The surface covered by this antibody Fv was a largely helical face of bacterial large ribosomal subunit protein uL29, where hydrophobic side chains lay among arginines and lysines.

The target sequence was: MSAVTTSLRALPDDQLKQELESAHQALFNLRFQAATRQLANNSEVAKARKRIARVRTLLKEREILAEIDAAAGKE

The starting Fv was: VH: EVQLEQSGAELMKPGASVKISCKATGYDSSQPFMEWIKQRPGHSLEWIGEIDPESGYAYYNEKVKGKVTFTADASSNTAYMQLSSLTSEDSAVYYCARFTDDDSYWGQGTTLTVSS VL: DIELTQSPATLSVTPGDSVSLSCRASQSVDDDLHWYQQKSHESPRLLIKYASESMSGIPSRFSGSGSGTDFTLSINSVETEDFGVYFCQQTYSVTFTFGGGTKLDIK

Here is the predicted structure of the unmutated complex.
Amino acid sequence: MSAVTTSLRALPDDQLKQELESAHQALFNLRFQAATRQLANNSEVAKARKRIARVRTLLKEREILAEIDAAAGKE
Amino acid sequence: EVQLEQSGAELMKPGASVKISCKATGYDSSQPFMEWIKQRPGHSLEWIGEIDPESGYAYYNEKVKGKVTFTADASSNTAYMQLSSLTSEDSAVYYCARFTDDDSYWGQGTTLTVSS
Amino acid sequence: DIELTQSPATLSVTPGDSVSLSCRASQSVDDDLHWYQQKSHESPRLLIKYASESMSGIPSRFSGSGSGTDFTLSINSVETEDFGVYFCQQTYSVTFTFGGGTKLDIK
């Protein structure tokens, strides 16, 4: 587990959702820079896509764990 | 894991429009984008672009500007690609795909034939 | 766009041979280079992601190496089921691109 993933995992749900929105905005900005020929470093695009994926994975894990906890509590 | 089911083969006349669907089922991955890929007979794969079905954000390869429109219905987990003003150059197999951390999932392909 | 140049275009071999397929990028793609196998009338199948990460269920005879601009897919002791076309793909830039493919054919 990377250090970045570990720090994201520590965030509350609302902050993690904010990170997802920020990551989408970052990718949008990079695509705009590419379309206007201002993008100097393509590596930022790959990083932005990876960050979106990482945050979505963490949010999904929390959703699954919450479903498991709810099922256990109903017993 | 994700399964992608595409609409059936299409036979179209030049100048028409066509809409290809791709329905995702199975375990929901965290990856935001549905990808679309074109493969003409005897040619390599060509990336058309992608759409995030939740937000509607779409990005297109510059080579298909004005030809292609992506839409999605998040409630039905279905993405759509519309091709307009069809020509013989649009005859190809079209794939939808999702590139996840676990694997790359591809639809079965939709064959489009544009006959003059 | 980042151009991916695959060589050779066709590679004729006998089952049991070991082969290497080349993919060269026109500029660095770091490790965002992936290898696919496509058999006739089938969807592409991901073999190797991120240059060297083998996918689950892929035979160990397949391996990937390289970074930056020069990448290699190696098949150790080719089997008859391995014949088909192999594509590399980069996902580094805003526009994804594929190589022209290498056809692995029986001698």
């Amino acid at each position: 587990m990377s250090a970045v993933t570990t720090s994201l995992r520590a965030l509350p749900d609302d902050q993690l959702k904010q990170e997802l929105e920020s990551a989408h905005q970052a990718l949008f900005n990079l695509r705009f820079q590419a379309a206007t020929r201002q993008l100097a470093n393509n590596s930022e695009v790959a990083k932005a896509r990876k960050r979106i994926a990482r945050v979505r994975t963490l949010l999904k894990e929390r959703e699954i764990l919450a479903e498991i906890d709810a099922a256990a509590g109903k017993e | 894991e994700v399964q992608l089911e595409q609409s059936g083969a299409e036979l179209m006349k030049p100048g028409a429009s066509v809409k290809i669907s791709c329905k995702a089922t199975g375990y929901d991955s965290s990856q935001p984008f549905m990808e679309w890929i074109k493969q003409r007979p005897g040619h390599s794969l060509e990336w058309i672009g992608e759409i995030d079905p939740e937000s509607g954000y779409a990005y297109y390869n510059e080579k298909v500007k004005g030809k292609v429109t992506f839409t999605a219905d998040a409630s039905s987990n279905t993405a759509y690609m519309q091709l307009s003003s069809l020509t013989s150059e649009d005859s190809a197999v079209y794939y939808c795909a999702r590139f996840t951390d676990d694997d790359s999932y591809w639809g079965q392909g939709t064959t489009l034939t544009v006959s003059s | 766009d980042i151009e991916l140049t695959q060589s050779p275009a066709t590679l004729s071999v006998t089952p049991g041979d070991s082969v290497s397929l080349s993919c060269r990028a026109s500029q660095s793609v770091d490790d965002d280079l992936h290898w696919y196998q496509q058999k006739s009338h089938e969807s592409p199948r991901l073999l190797i992601k991120y240059a060297s990460e083998s996918m689950s269920g892929i035979p160990s005879r397949f391996s990937g190496s390289g970074s930056g601009t020069d990448f290699t897919l190696s098949i150790n002791s080719v089997e008859t089921e391995d014949f088909g076309v192999y594509f590399c793909q980069q996902t580094y830039s805003v526009t994804f691109t594929f190589g022209g493919g290498t056809k692995l054919d029986i001698k």

Binder residues carry VH or VL here, and unprefixed residues belong to the target. Numbering runs sequentially along each chain and follows no antibody scheme. All structures and binding effects were computed, and would need confirming by experiment.

The first candidate was VH Y59->F/VL F96->R, in CDR-H2 and CDR-L3. The starting Fv, the initial working design, could not be placed reliably on the target, so the old residues' contacts were unknown. With these edits, the interaction was predicted to be disfavoured. The placement stayed uncertain and offered no explanation.

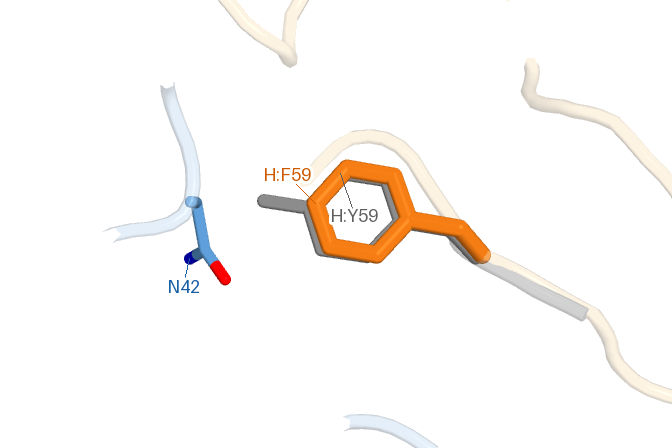
VH Y59->F is shown with N42, the old binder laid onto the new pose, with the old side chain gray, the new one orange and the target blue. Here and below, any dashes link polar atoms that lie close in one sampled model; some don't hold up in repeat predictions, and the text doesn't count them.

VH S30->T/VL V94->L enlarged two residues in CDR-H1 and CDR-L3, again with no known partners. Predicted binding held steady. There was still no dependable pose to interpret, and the starting design stayed.

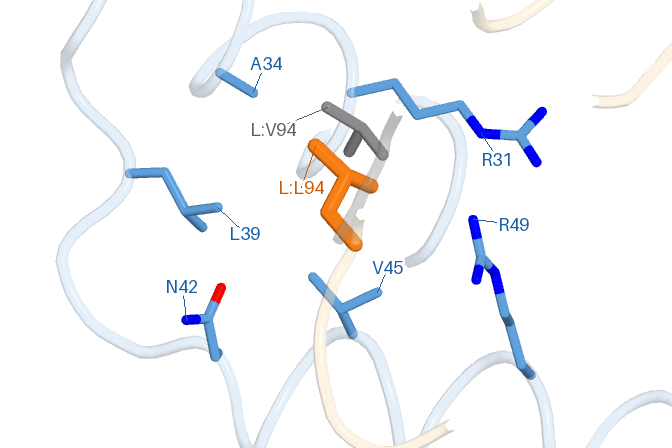
VL V94->L is shown with R31, A34, V45 and R49.

VH E54->Y replaced a CDR-H2 acid whose contacts were likewise undefined. It behaved in the model as an improved binder and became the working design. The complex now had a credible pose, with the tyrosine against L20, R56 and L59. A ring probably suited two leucines and an arginine's aliphatic stem better than a carboxylate did.

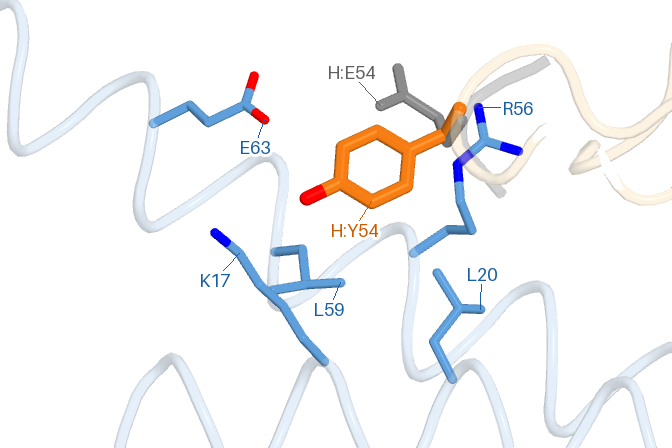
VH E54->Y is shown with L20, R56 and L59, the old binder laid onto the new pose.

Next came VH P32->Y/VL V94->M. The proline had rested on I52 and A53, and the valine on R31, A34 and V45, their backbones hydrogen-bonding to R56 and R31 respectively. Binding was expected to be weaker than the working design's. The pose became uncertain again, perhaps because one or both larger side chains crowded a close fit.

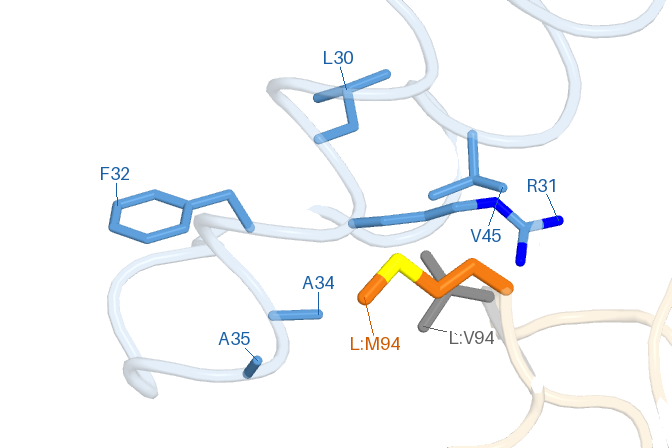
VL V94->M is shown with R31, A34 and V45, the candidate laid onto the earlier pose.

VH S55->V removed a CDR-H2 hydroxyl, at a residue that had hydrogen-bonded to H24. The modelled interaction was favoured, and the edit was kept. Valine packed against both L20 and H24, plausibly extending the nonpolar patch beside VH Y54 enough to outweigh the lost bond.

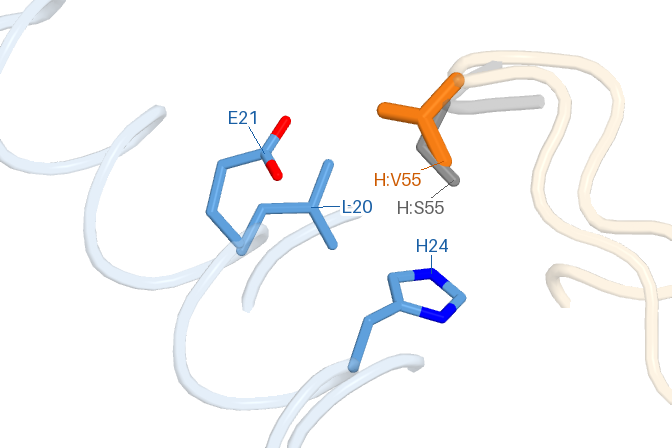
VH S55->V is shown with L20, E21 and H24.

VH Y57->F/VH Y59->W altered two CDR-H2 tyrosines. The first had hydrogen-bonded to E21 and lain against E21, H24 and F28; the second had bonded to the side chain and backbone of H24 while covering H24, L27, F28 and R31. Computed binding declined sharply. The phenylalanine only grazed H24, the tryptophan kept just F28 and R31, and VH D52, VH Y54 and VH V55 each lost some packing. Missing hydroxyls, added bulk or both may have unseated the loop.

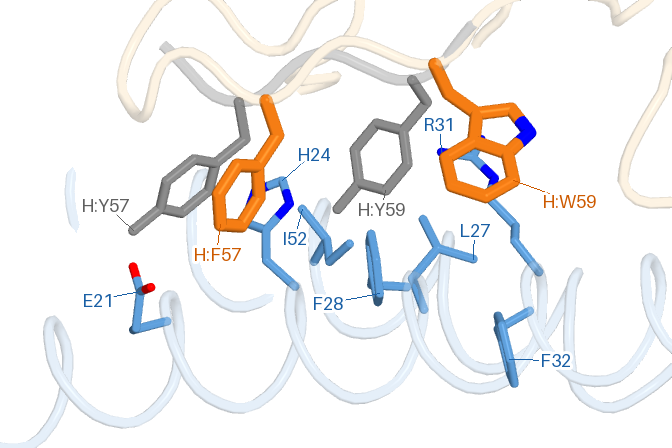
VH Y57->F/VH Y59->W is shown with E21, H24, L27, F28 and R31.

VL D32->Y changed a CDR-L1 aspartate that had made no lasting contact. The candidate was predicted to be a better binder and was carried forward. The ring reached A46, and the backbone of VL V94 gained a hydrogen bond to R49, although that of VH P32 lost its bond to R56. The longer side chain apparently brought an idle position into the interface.

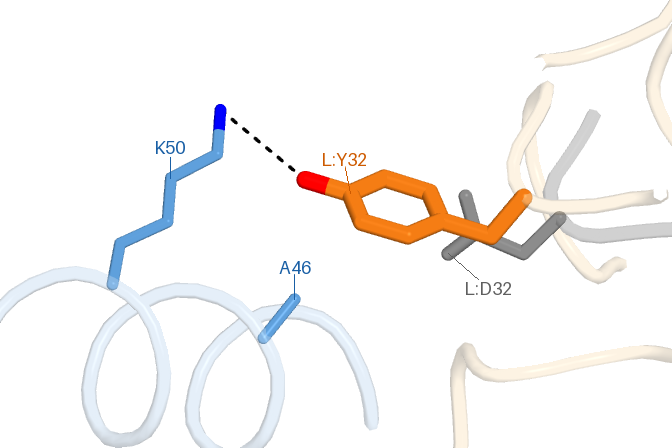
VL D32->Y is shown with A46 and K50.

In VH E50->Q/VL S93->G, the glutamate had formed a salt bridge with R49, and the serine had brushed N42, V45 and R49. Expected binding was stronger, and both edits joined the working design. The glutamine and the glycine backbone each hydrogen-bonded to R49, VL Y32 added packing on K50, and VH Y54 lost a bond to E63. Glycine may have let CDR-L3 settle around the arginine, but neither edit was tested alone.

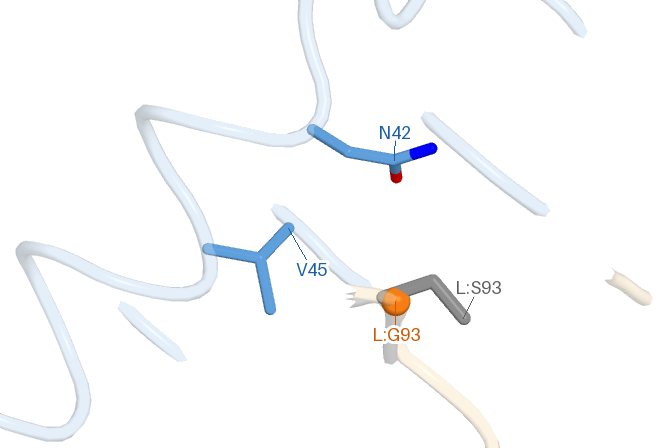
VL S93->G is shown with N42 and V45.

VL M55->I changed a CDR-L2 residue with no persistent partner on the target. The predicted interaction was essentially unaffected, and the edit was dropped. Isoleucine found no partner either, which presumably explained the indifference.

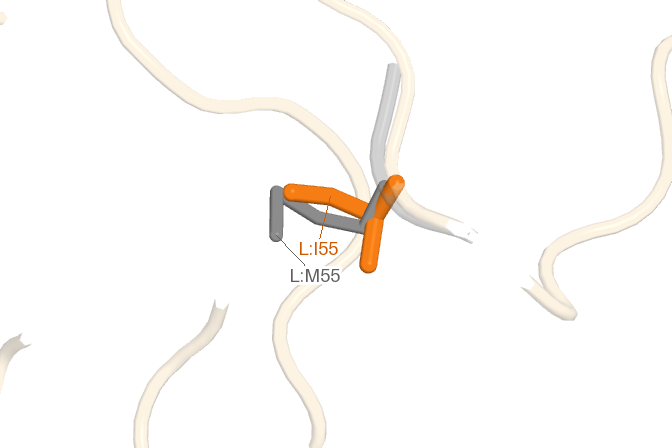
VL M55->I is shown with no target residue near enough to draw.

VH Y57->D put an acid in place of the ring that had engaged E21, H24 and F28. Modelled binding fell steeply. Aspartate held no stable contact, VH F33 came off H24 and I52, and VH Y54 left L59, though VH Q50 gained a bond to R31. Lost aromatic packing, perhaps with repulsion from E21, was the likely cause.

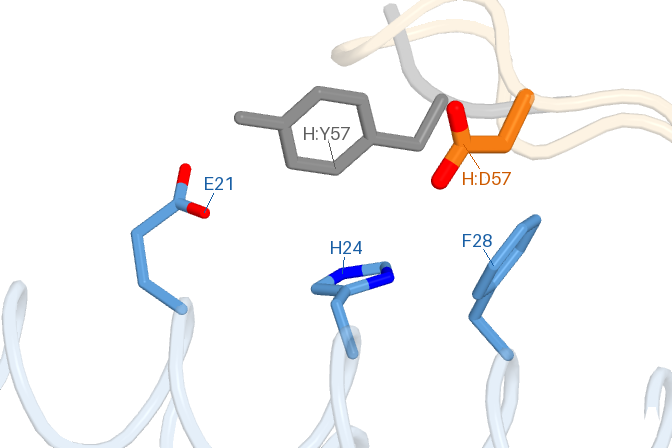
VH Y57->D is shown with E21, H24 and F28.

VH P53->V replaced a CDR-H2 proline that had only skimmed R56. It was modelled as an equivalent binder and was not adopted. Valine made no sustained contact, the salt bridge from VH D52 to R56 went, and VH P32 and VH Y54 lost some packing. The contacts did not explain why this cost so little.

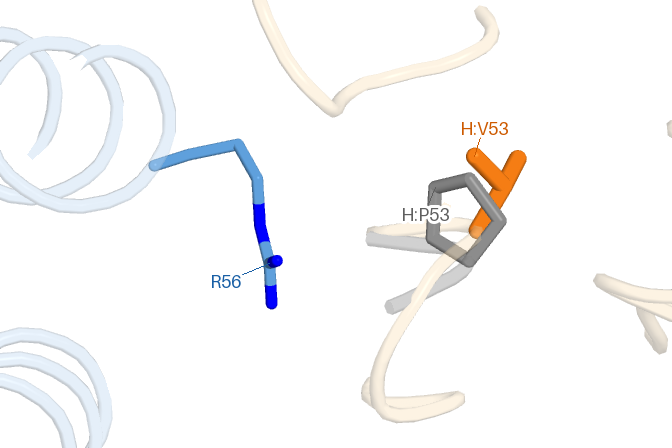
VH P53->V is shown with R56.

VL T91->D/VL Y92->E placed two acids in CDR-L3, where the threonine had grazed R49 and the tyrosine had covered N42, S43 and A46. Binding was expected to be weaker. Aspartate still only grazed R49, while glutamate kept N42 and a hydrogen bond to the S43 backbone but lost the other packing. Added charge seemingly could not replace the ring, though the edits were not separated.

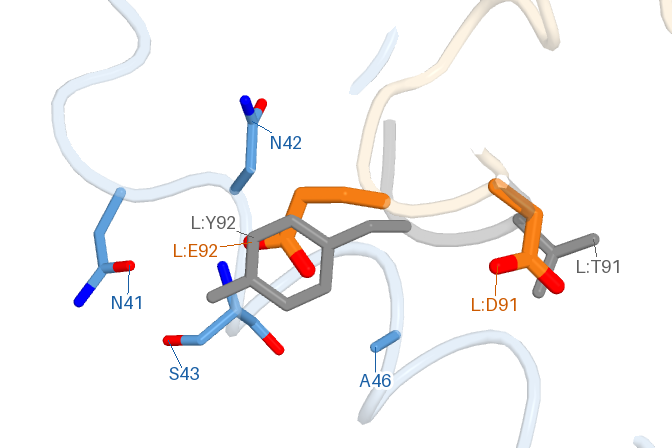
VL T91->D/VL Y92->E is shown with N41, N42, S43 and A46.

VH P32->F changed the CDR-H1 proline, which by then lay on I52, A53 and R56 and again had its backbone bond to R56. The computed interaction was little changed, and proline stayed. Phenylalanine made only glancing contact with R56 and T57, leaving the tolerance unexplained. It did caution against blaming the earlier paired result on a ring here.

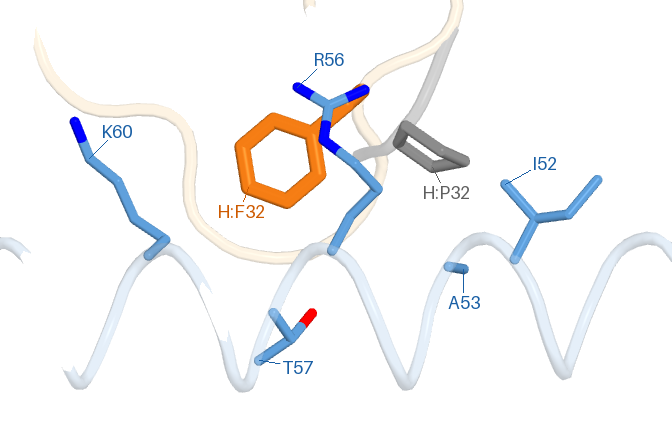
VH P32->F is shown with I52, A53, R56 and T57.

VH S29->A trimmed a CDR-H1 serine whose backbone had hydrogen-bonded to T57. Predicted binding held level, and serine was retained. Alanine made the same bond, so the hydroxyl appeared dispensable.

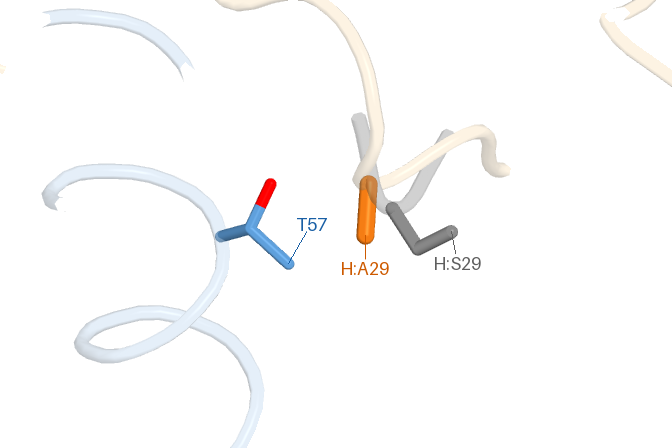
VH S29->A is shown with T57.

VH Y57->W enlarged the ring that had bonded to E21 and packed against E21, H24 and F28. In the model it matched the working design without replacing it. Tryptophan kept the E21 bond and lay on H24, Q25 and F28. Taken with phenylalanine and aspartate, this suggested a preference for an aromatic hydrogen-bond donor.

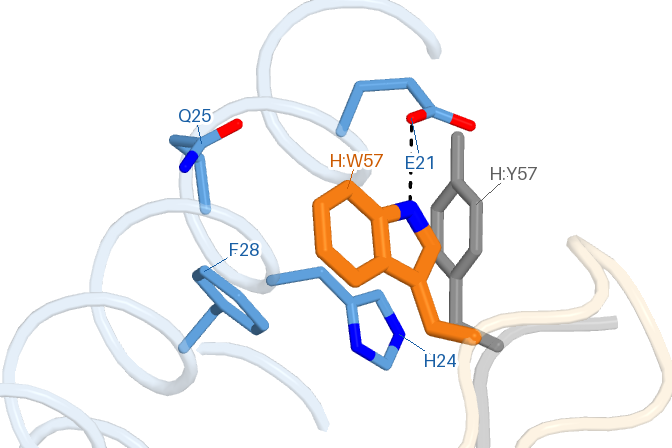
VH Y57->W is shown with E21, H24, Q25 and F28.

VL Q27->N shortened a CDR-L1 amide that had hydrogen-bonded to N42. Expected binding was on par with the working design's, and glutamine remained. Asparagine lost the contact, while VH Y54 regained its bond to E63. Either the two offset each other or the N42 bond mattered little.

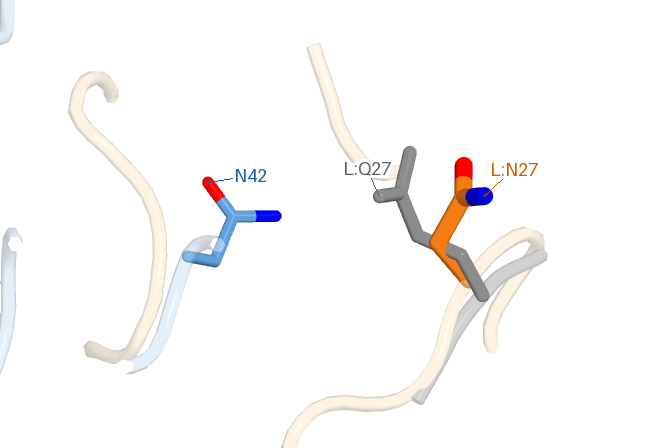
VL Q27->N is shown with N42.

VH Y27->F took the hydroxyl from a CDR-H1 tyrosine resting on I64. The interaction was predicted to be about the same, and the edit was set aside. Phenylalanine did not hold on to I64, suggesting that this contact contributed little.

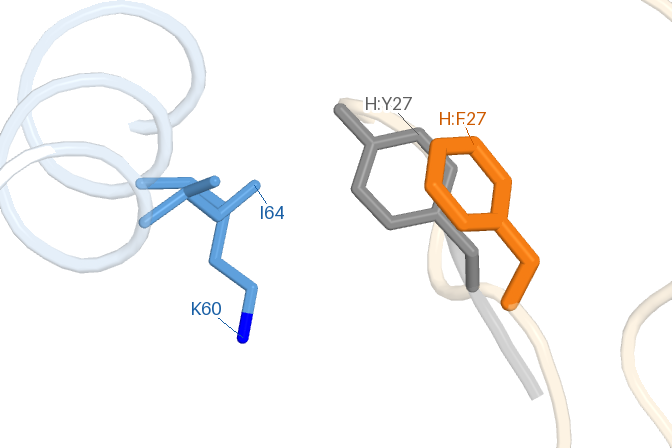
VH Y27->F is shown with K60 and I64.

VH Y59->Q replaced the tyrosine that had bonded to H24 and spanned H24, L27, F28 and R31. Computed binding declined. Glutamine retained only L27 and R31, and VL Y32 slipped off K50. The site probably needed ring and hydroxyl together, consistent with the paired candidates carrying phenylalanine or tryptophan here.

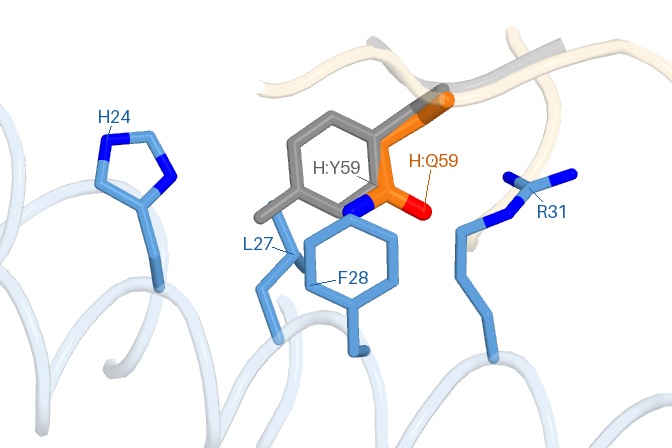
VH Y59->Q is shown with H24, L27, F28 and R31.

The best design overall carried VH E50->Q/VH E54->Y/VH S55->V/VL D32->Y/VL S93->G. It was predicted to bind far better than the start, with moderate confidence in the modelled interface.

Its sequence was: VH: EVQLEQSGAELMKPGASVKISCKATGYDSSQPFMEWIKQRPGHSLEWIGQIDPYVGYAYYNEKVKGKVTFTADASSNTAYMQLSSLTSEDSAVYYCARFTDDDSYWGQGTTLTVSS VL: DIELTQSPATLSVTPGDSVSLSCRASQSVDDYLHWYQQKSHESPRLLIKYASESMSGIPSRFSGSGSGTDFTLSINSVETEDFGVYFCQQTYGVTFTFGGGTKLDIK

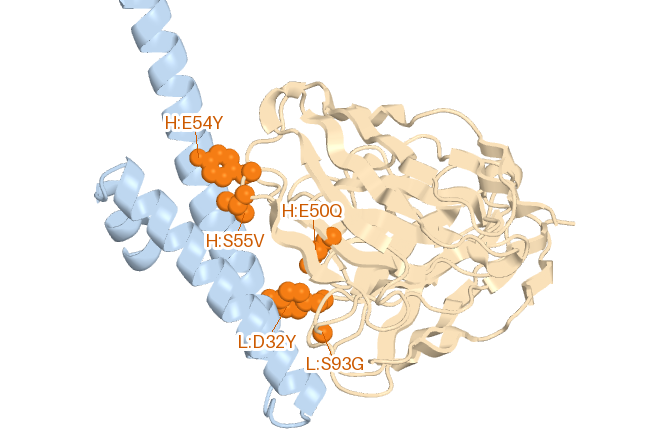
The whole final complex is shown with the target pale blue, the binder pale orange and the side chains that differ from the start as orange spheres.

The predictions favoured an interface built on CDR-H2. They preferred an aromatic at VH 54 and a small hydrophobe at VH 55 over L20 and its neighbours, a hydrogen-bonding ring at VH 57 for E21, and tyrosine at VH 59 for H24. VH D52 paired with R56 and VH F33 lay on H24 and I52, though neither was varied. Elsewhere they favoured tyrosine at VL 32 and, on the evidence of paired edits, tyrosine at VL 92, valine at VL 94, and VH Q50 with VL G93 around R49.

They argued against trading interface rings for acids, despite the target's many basic residues, and against disturbing the hydrogen bonds from VH 57 and VH 59. Conservative edits at VH 27, VH 29, VL 27 and VL 55 offered no predicted gain.